The target was the thiamine biosynthesis protein ThiS from Saprospira grandis.

Target sequence: MLQDSHTYAIKEPPKLLSSMPNAIQIFLNGQAMSCPQNYSLFQLLQQLKKENEGGLALALNQEVIPKALWANTFLKNQDQVLLITATQGG

Starting minibinder sequence: SPQEEAMNKPLSPKTARQVANTILKIFKYFMREDGVDKDPEVIKIYEKLRKELIKYLKSGKPVTLAKLIKIYNKYYKKAEKRVKKLQ

In silico complex, binder last:
């Protein structure tokens, strides 16, 4: 069944165990997304197809992460990622 | 897209200040990487960025990530032009 946003019951049924036990949630520019456990910032950029884009800035939880550290900086559940690109903007 | 929608959502005052401060750290980081963080013109550009961010935070208008980044990009482009002149 889809999202249970239309349930009539006050009491919710017991939650099933997650079908993605190795996934974490992060926030990329305020948008929640799932990613694997032990994902690095570099792997996140690869997923976004931005690993070779120039002019990128990454901050993790309000701290700037230099490009040299992206491959060795690992995401944790609920991490806040700010990604700024020089080509974004109006 | 969900990313564009998130970038245009109003931020809480606390989050808006945190993002603005992070943007200033990012600007300083890149200017230091370029070796121009002590250049008087780059310092003036940084101060103009800081002032515009503060003005926007205090404007009473909804503060969004899209606008904060737009402000950052305006001053980052000015700094890039200065770096090229110093080559």

All structures and binding changes were computed, not measured, and reflect how a predictive model judged each variant's interface.

The first candidate introduced Val19Gln into helix 2 of the binder, where valine had only grazed target Leu82. It outperformed the starting design in silico and became the running best. Glutamine touched Leu82 just as lightly, while binder Ala6 gained contact with target Gly30. A polar residue may have suited this marginal position, though the contacts offered no clear explanation.

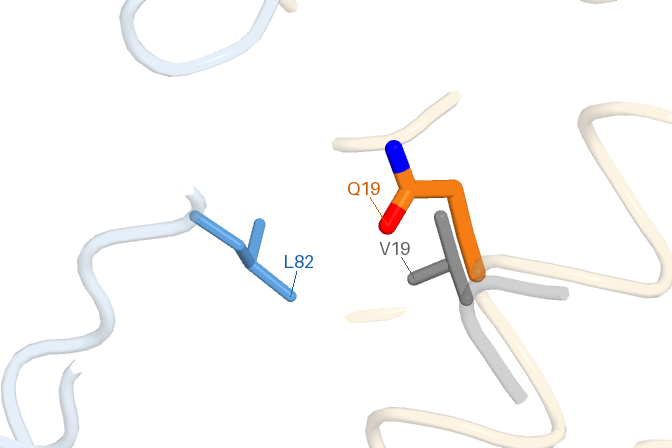
Val19Gln beside target Leu82, with the old side chain gray, the new one orange and target residues blue. In every panel, a dashed line is a polar contact in that particular model; only those that persist from model to model count as bonds in the text.

The next candidate combined Pro2Lys, Asn73His and Glu80Gln. Pro2 had brushed target Gln31, while Asn73 and Glu80 had rested on target Thr87 and Gln88, respectively. Predicted binding was stronger, and all three were carried forward. Lys2 packed on Gln31, His73 added a hydrogen bond to the target's Thr85 backbone, and Gln80 made no steady contact. Binder Gln3 also bonded to the backbone of target Leu28. Histidine's ability to both pack and hydrogen-bond may have helped, but its contribution was not isolated.

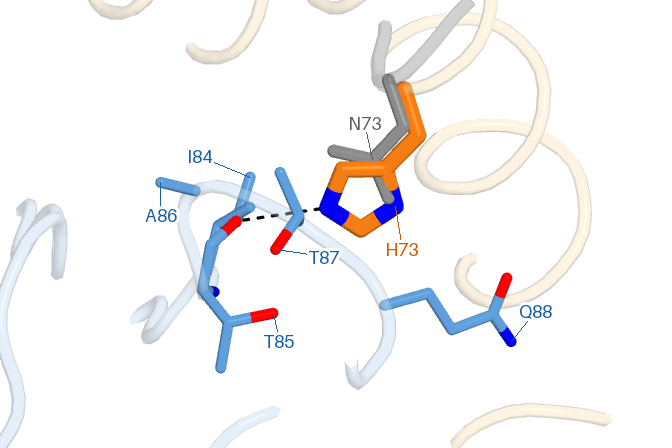
Asn73His alongside target residues Ile84 to Gln88.

Lys25Tyr replaced a lysine that hydrogen-bonded to the backbone of target Gln62 and formed a salt bridge with target Glu63. The modelled interface deteriorated sharply, and the candidate was discarded. Tyrosine lay against target Glu63 and Val64 but made neither polar interaction, suggesting that an uncharged ring could not substitute for a flexible, positive side chain.

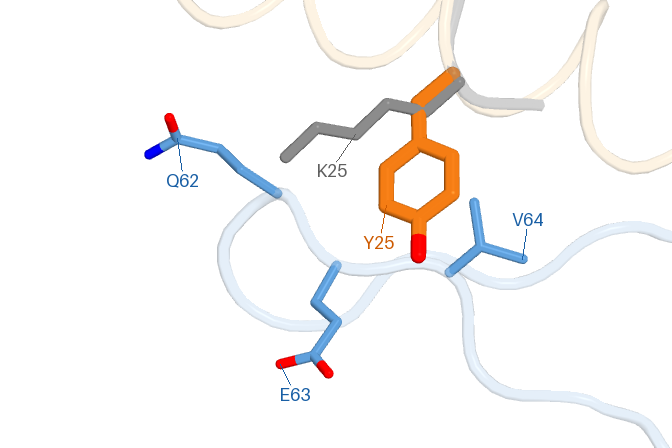
Lys25Tyr near target Gln62, Glu63 and Val64.

Lys2Ser, Gln3Arg and Ala6Leu altered helix 1. All three original residues had contacted target Gln31, with Gln3 also bonding to target Leu28 and Ala6 touching target Gly30. This candidate underperformed in silico and was dropped. Ser2 hydrogen-bonded to Gln31, but Arg3 only skimmed the surface and Leu6 lacked the Gly30 contact. The bulkier residues perhaps kept the helix from sitting closely.

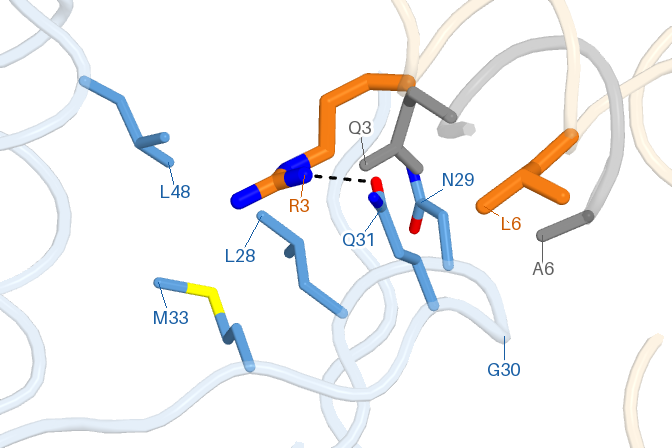
Gln3Arg and Ala6Leu beside target Leu28, Gly30 and Gln31.

Met7Asn, Gln19Trp and Tyr29Val followed. Met7 had packed on target Asn29, Gln19 had grazed target Leu82, and binder Tyr29 had covered target Val64 and Pro66. Predicted binding was much weaker, so none was kept. Trp19 reached target Gln62 and Leu82, but Asn7 made only faint contact and Val29 had no steady partner. Shortening two packing side chains probably cost more than tryptophan supplied.

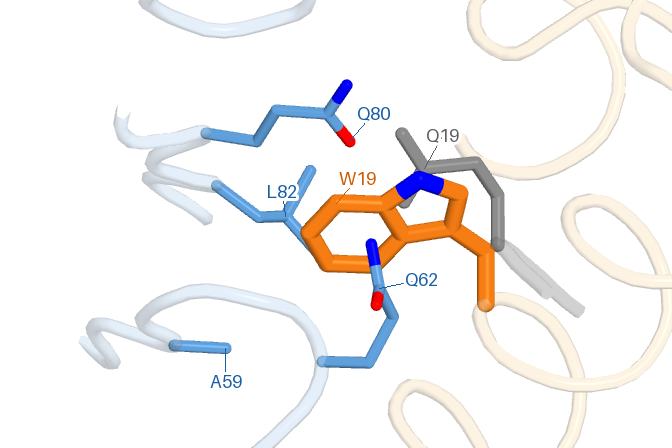
Gln19Trp near target Ala59, Gln62 and Leu82.

Ser1Asn changed the binder's N-terminal residue, which had no stable target contact. The modelled interface was essentially unchanged in quality, and serine stayed. Asparagine likewise found no partner, as might be expected at a free chain end.

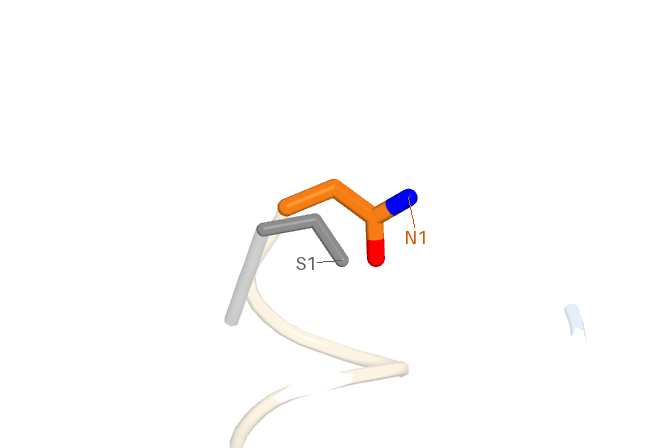
Ser1Asn, with no target residue close enough to be drawn.

Lys2Pro restored the starting residue where lysine packed on target Gln31. The candidate performed about as well as the running best in silico and was not adopted. Proline also packed on Gln31, although binder Gln3 lost its bond to target Leu28. Neither that bond nor the lysine's charge appeared essential.

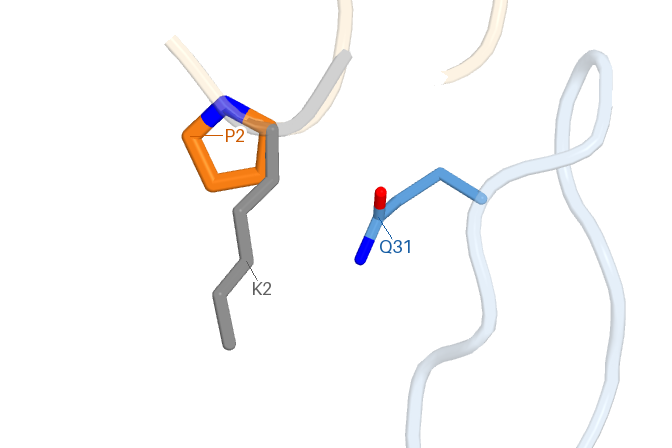
Lys2Pro beside target Gln31.

Lys2Pro was then combined with Tyr76Phe and Ala79Tyr in helix 4. Lys2 had lain on target Gln31, Tyr76 had lightly touched target Ala86, and Ala79 had lacked a steady contact. The modelled interface improved, making this the running best. Pro2 kept the Gln31 contact, Phe76 packed properly on Ala86, and Tyr79 remained unengaged. Since Lys2Pro alone had been neutral, the gain probably came from the helix 4 pair. Removing the hydroxyl may have let ring 76 settle onto the alanine's methyl group, although an indirect effect of Tyr79 could not be excluded.

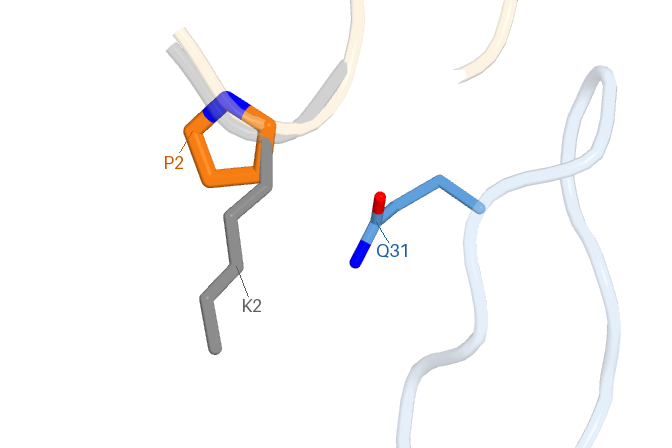
Lys2Pro next to target Gln31.

Ile26Glu, Phe30Leu and Ile69Thr changed three hydrophobic residues. Ile26 had contacted target Ala57 and Ile84, Phe30 the former and Ile69 the latter. The candidate underperformed severely in silico and was rejected. No reliable binding arrangement emerged, plausibly because a charge and a hydroxyl had been placed against a nonpolar patch.

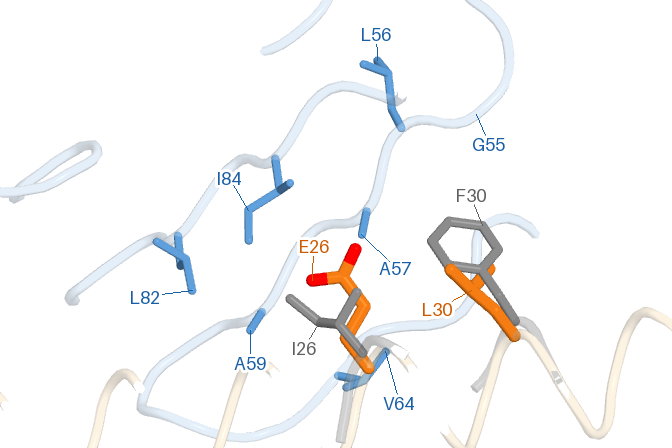
Ile26Glu and Phe30Leu, overlaid on the earlier pose, near target Ala57, Val64 and Ile84.

In Gln18Ser, Lys25Arg and Phe30Gln, the outgoing residues had respectively grazed target Gln62, bonded to target Gln62 and Glu63, and packed on target Ala57. Predicted binding weakened, and the running best stood. Ser18 hydrogen-bonded to Gln62 and Arg25 preserved both of lysine's interactions, but Gln30 lost Ala57 and binder Phe76 left target Ala86. The lost nonpolar packing seemed the likeliest cause.

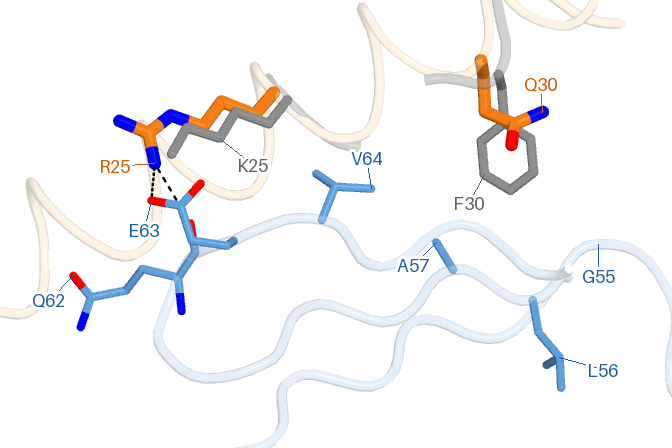
Lys25Arg and Phe30Gln near target Ala57, Gln62 and Glu63.

Another candidate carried Lys25Pro, Ile26Lys and Tyr29Asn. These positions had supplied the bonds to target Gln62 and Glu63 and packing on target Ala57, Ile84, Val64 and Pro66. A steep deterioration of the modelled interface ruled it out. The binder could not be placed with confidence; proline may have distorted helix 2 while the other replacements stripped its hydrophobic face.

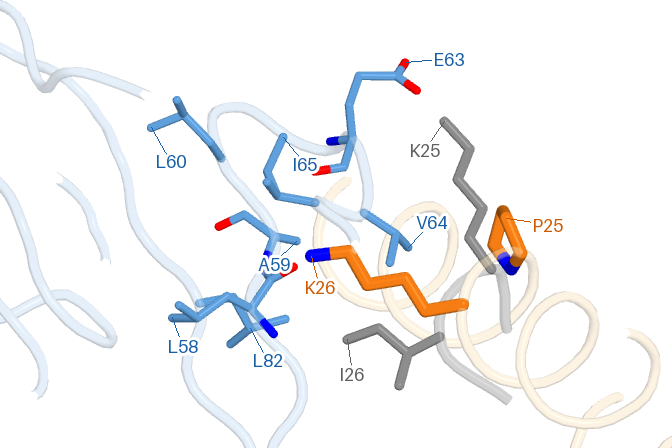
Ile26Lys and Lys25Pro, superimposed on the earlier pose, near target Ala59, Glu63 and Val64.

Glu4Val altered a helix 1 residue with no lasting target contact. Predicted binding held level, and glutamate was retained. Valine was equally unengaged, suggesting that this position lay outside the interface.

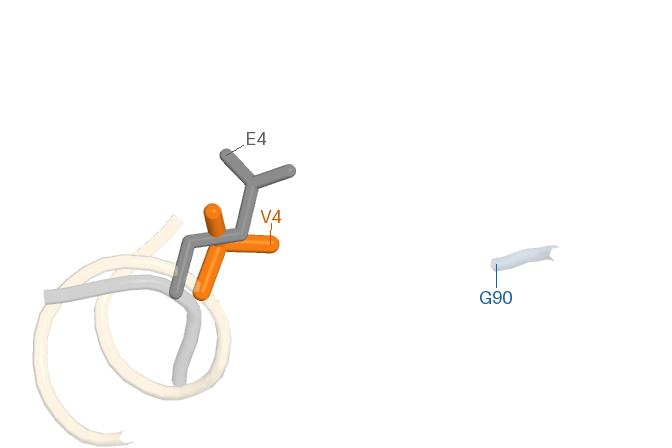
Glu4Val with target Gly90.

Ile26Ala trimmed the side chain that packed on target Ala57 and Ile84. In silico performance hardly moved, and the replacement was not taken forward. Alanine made only light contacts, and binder Ile69 lost Ile84. However, binder Tyr29 gained a hydrogen bond to the target's Lys67 backbone, and His73 gained another to target Thr85. These adjustments may have offset the missing bulk.

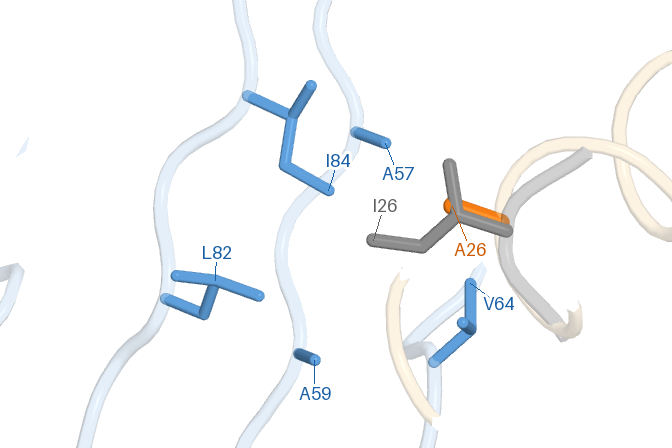
Ile26Ala facing target Ala57, Val64 and Ile84.

Ile26Val, Tyr72Ile and His73Tyr came next. Ile26 had touched target Ala57 and Ile84, and Tyr72 had also lain on Ile84. His73 had bonded to the backbone of target Thr85 and Thr87 while packing on Thr87 and Gln88. Predicted binding was far weaker, and the set was abandoned. Val26 kept its contacts, but binder Ile72 and Ile69 both missed Ile84, and Tyr73 held only Thr85. The damage therefore probably arose in helix 4.

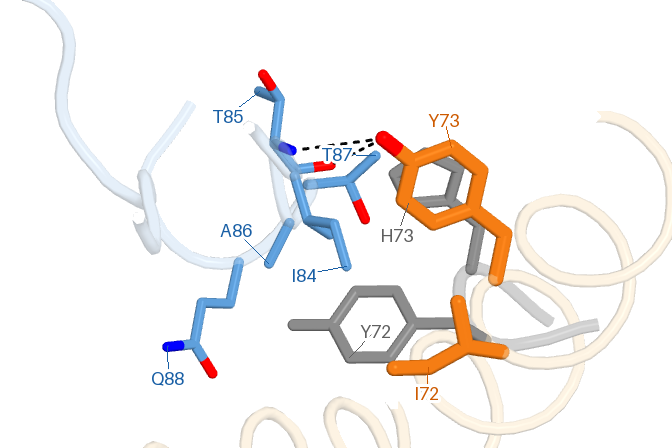
His73Tyr and Tyr72Ile along target residues Ile84 to Gln88.

Glu4Asp, Met7Lys and Tyr72Lys replaced an unengaged glutamate and the residues packing on target Asn29 and Ile84, respectively. This candidate fell far below the running best in silico and was set aside. Asp4 stayed unengaged and Lys7 still touched Asn29. Lys72 traded Ile84 packing for a bond to the target's Thr85 backbone, while binder His73 switched from that backbone site to target Gln88. Lysine may thus have displaced a useful neighbouring interaction.

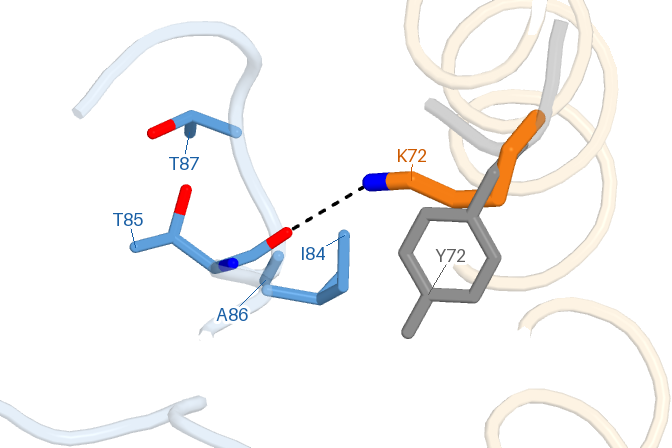
Tyr72Lys near target Ile84, Thr85 and Thr87.

Thr22Tyr, Tyr29Glu and Leu65Asn spanned helices 2 and 4. Thr22 had packed on target Gln62 and Leu82, Tyr29 on target Val64 and Pro66, and Leu65 on target Asn29 and Leu82. The modelled interface deteriorated greatly, and nothing was retained. With no dependable pose, crowding at position 22 and polar groups facing hydrophobic surfaces remained plausible but inseparable explanations.

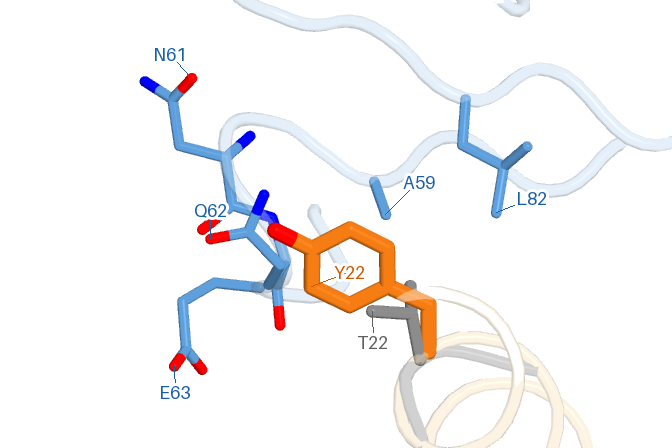
Thr22Tyr, laid over the earlier pose, near target Gln62 and Leu82.

Lys25Ile, His73Tyr and Phe76Leu changed the binder's partners for target Gln62 and Glu63, for Thr85, Thr87 and Gln88, and for Ala86, respectively. Predicted binding dropped markedly, leaving the running best in place. Leu76 still packed on Ala86, but Ile25 made neither of lysine's polar interactions and Tyr73 again engaged only Thr85. Both losses echoed earlier candidates and apparently outweighed new contacts elsewhere on helix 2.

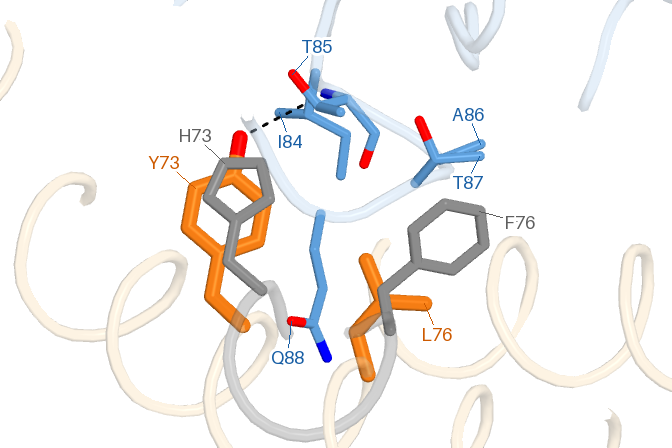
His73Tyr and Phe76Leu beside target Thr85, Ala86 and Thr87.

Tyr72Lys was also tested alone, removing the ring from target Ile84. It underperformed in silico and was not kept. Lysine again bonded to the target's Thr85 backbone as binder His73 lost its bond there, and binder Met7 lost target Asn29. The new bond evidently did not repay these losses. The decline was smaller than with Glu4Asp and Met7Lys present, suggesting that one or both had added harm.

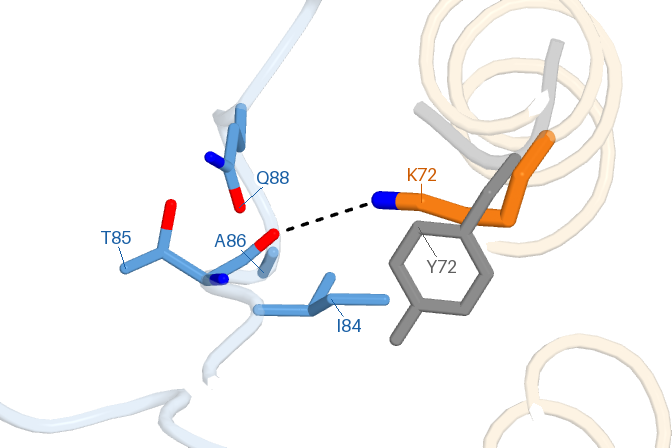
Tyr72Lys near target Ile84, Thr85 and Ala86.

Gln3Met, Ala66Gly and Arg82Gln changed one binder residue that packed on target Gln31 and two without steady contacts. The modelled interface was comparable, so the running best was retained. Met3 additionally touched target Leu28, while Gly66 and Gln82 stayed unengaged. The extra peripheral packing may have mattered little or been offset by the other replacements.

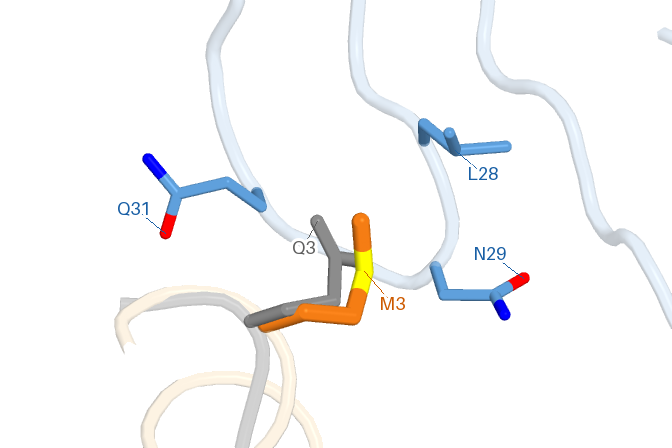
Gln3Met beside target Leu28, Asn29 and Gln31.

The best design overall was the eighth candidate, which carried Val19Gln, Asn73His, Tyr76Phe, Ala79Tyr and Glu80Gln. It far outperformed the starting design in silico, and its interface was predicted with confidence.

Final sequence: SPQEEAMNKPLSPKTARQQANTILKIFKYFMREDGVDKDPEVIKIYEKLRKELIKYLKSGKPVTLAKLIKIYHKYFKKYQKRVKKLQ

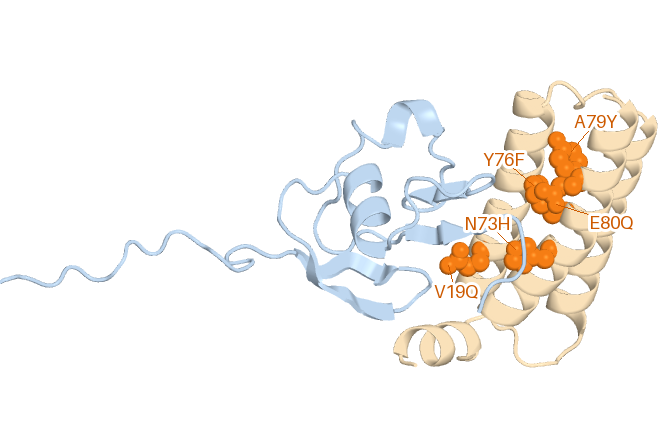
The whole final complex, with the target pale blue, the binder pale orange and side chains differing from the start as orange spheres.

Taken together, the predictions favored a hydrophobic centre bordered by specific polar contacts. In helix 2 of the binder, they favored a long, positive side chain at position 25 for target Gln62 and Glu63, compact Thr22 against target Leu82, Tyr29 over target Val64 and Pro66, and Phe30 on target Ala57. Position 26 tolerated alanine as well as isoleucine, whereas both candidates with a charge there fared badly. In helix 4, the favored arrangement placed Leu65 on target Leu82, Ile69 and Tyr72 on target Ile84, His73 along the backbone of target Thr85 and Thr87, and Phe76 on target Ala86. Helix 1 added packing on target Asn29 to Gln31, chiefly through Ala6, Met7 and the more tolerant positions 2 and 3.

The predictions most directly disfavored tyrosine at position 25 and lysine at position 72. With less certainty, because the replacements came in groups, they also disfavored tyrosine at 73, smaller residues at 29 and 30, and charged or polar groups facing the target's hydrophobic patch.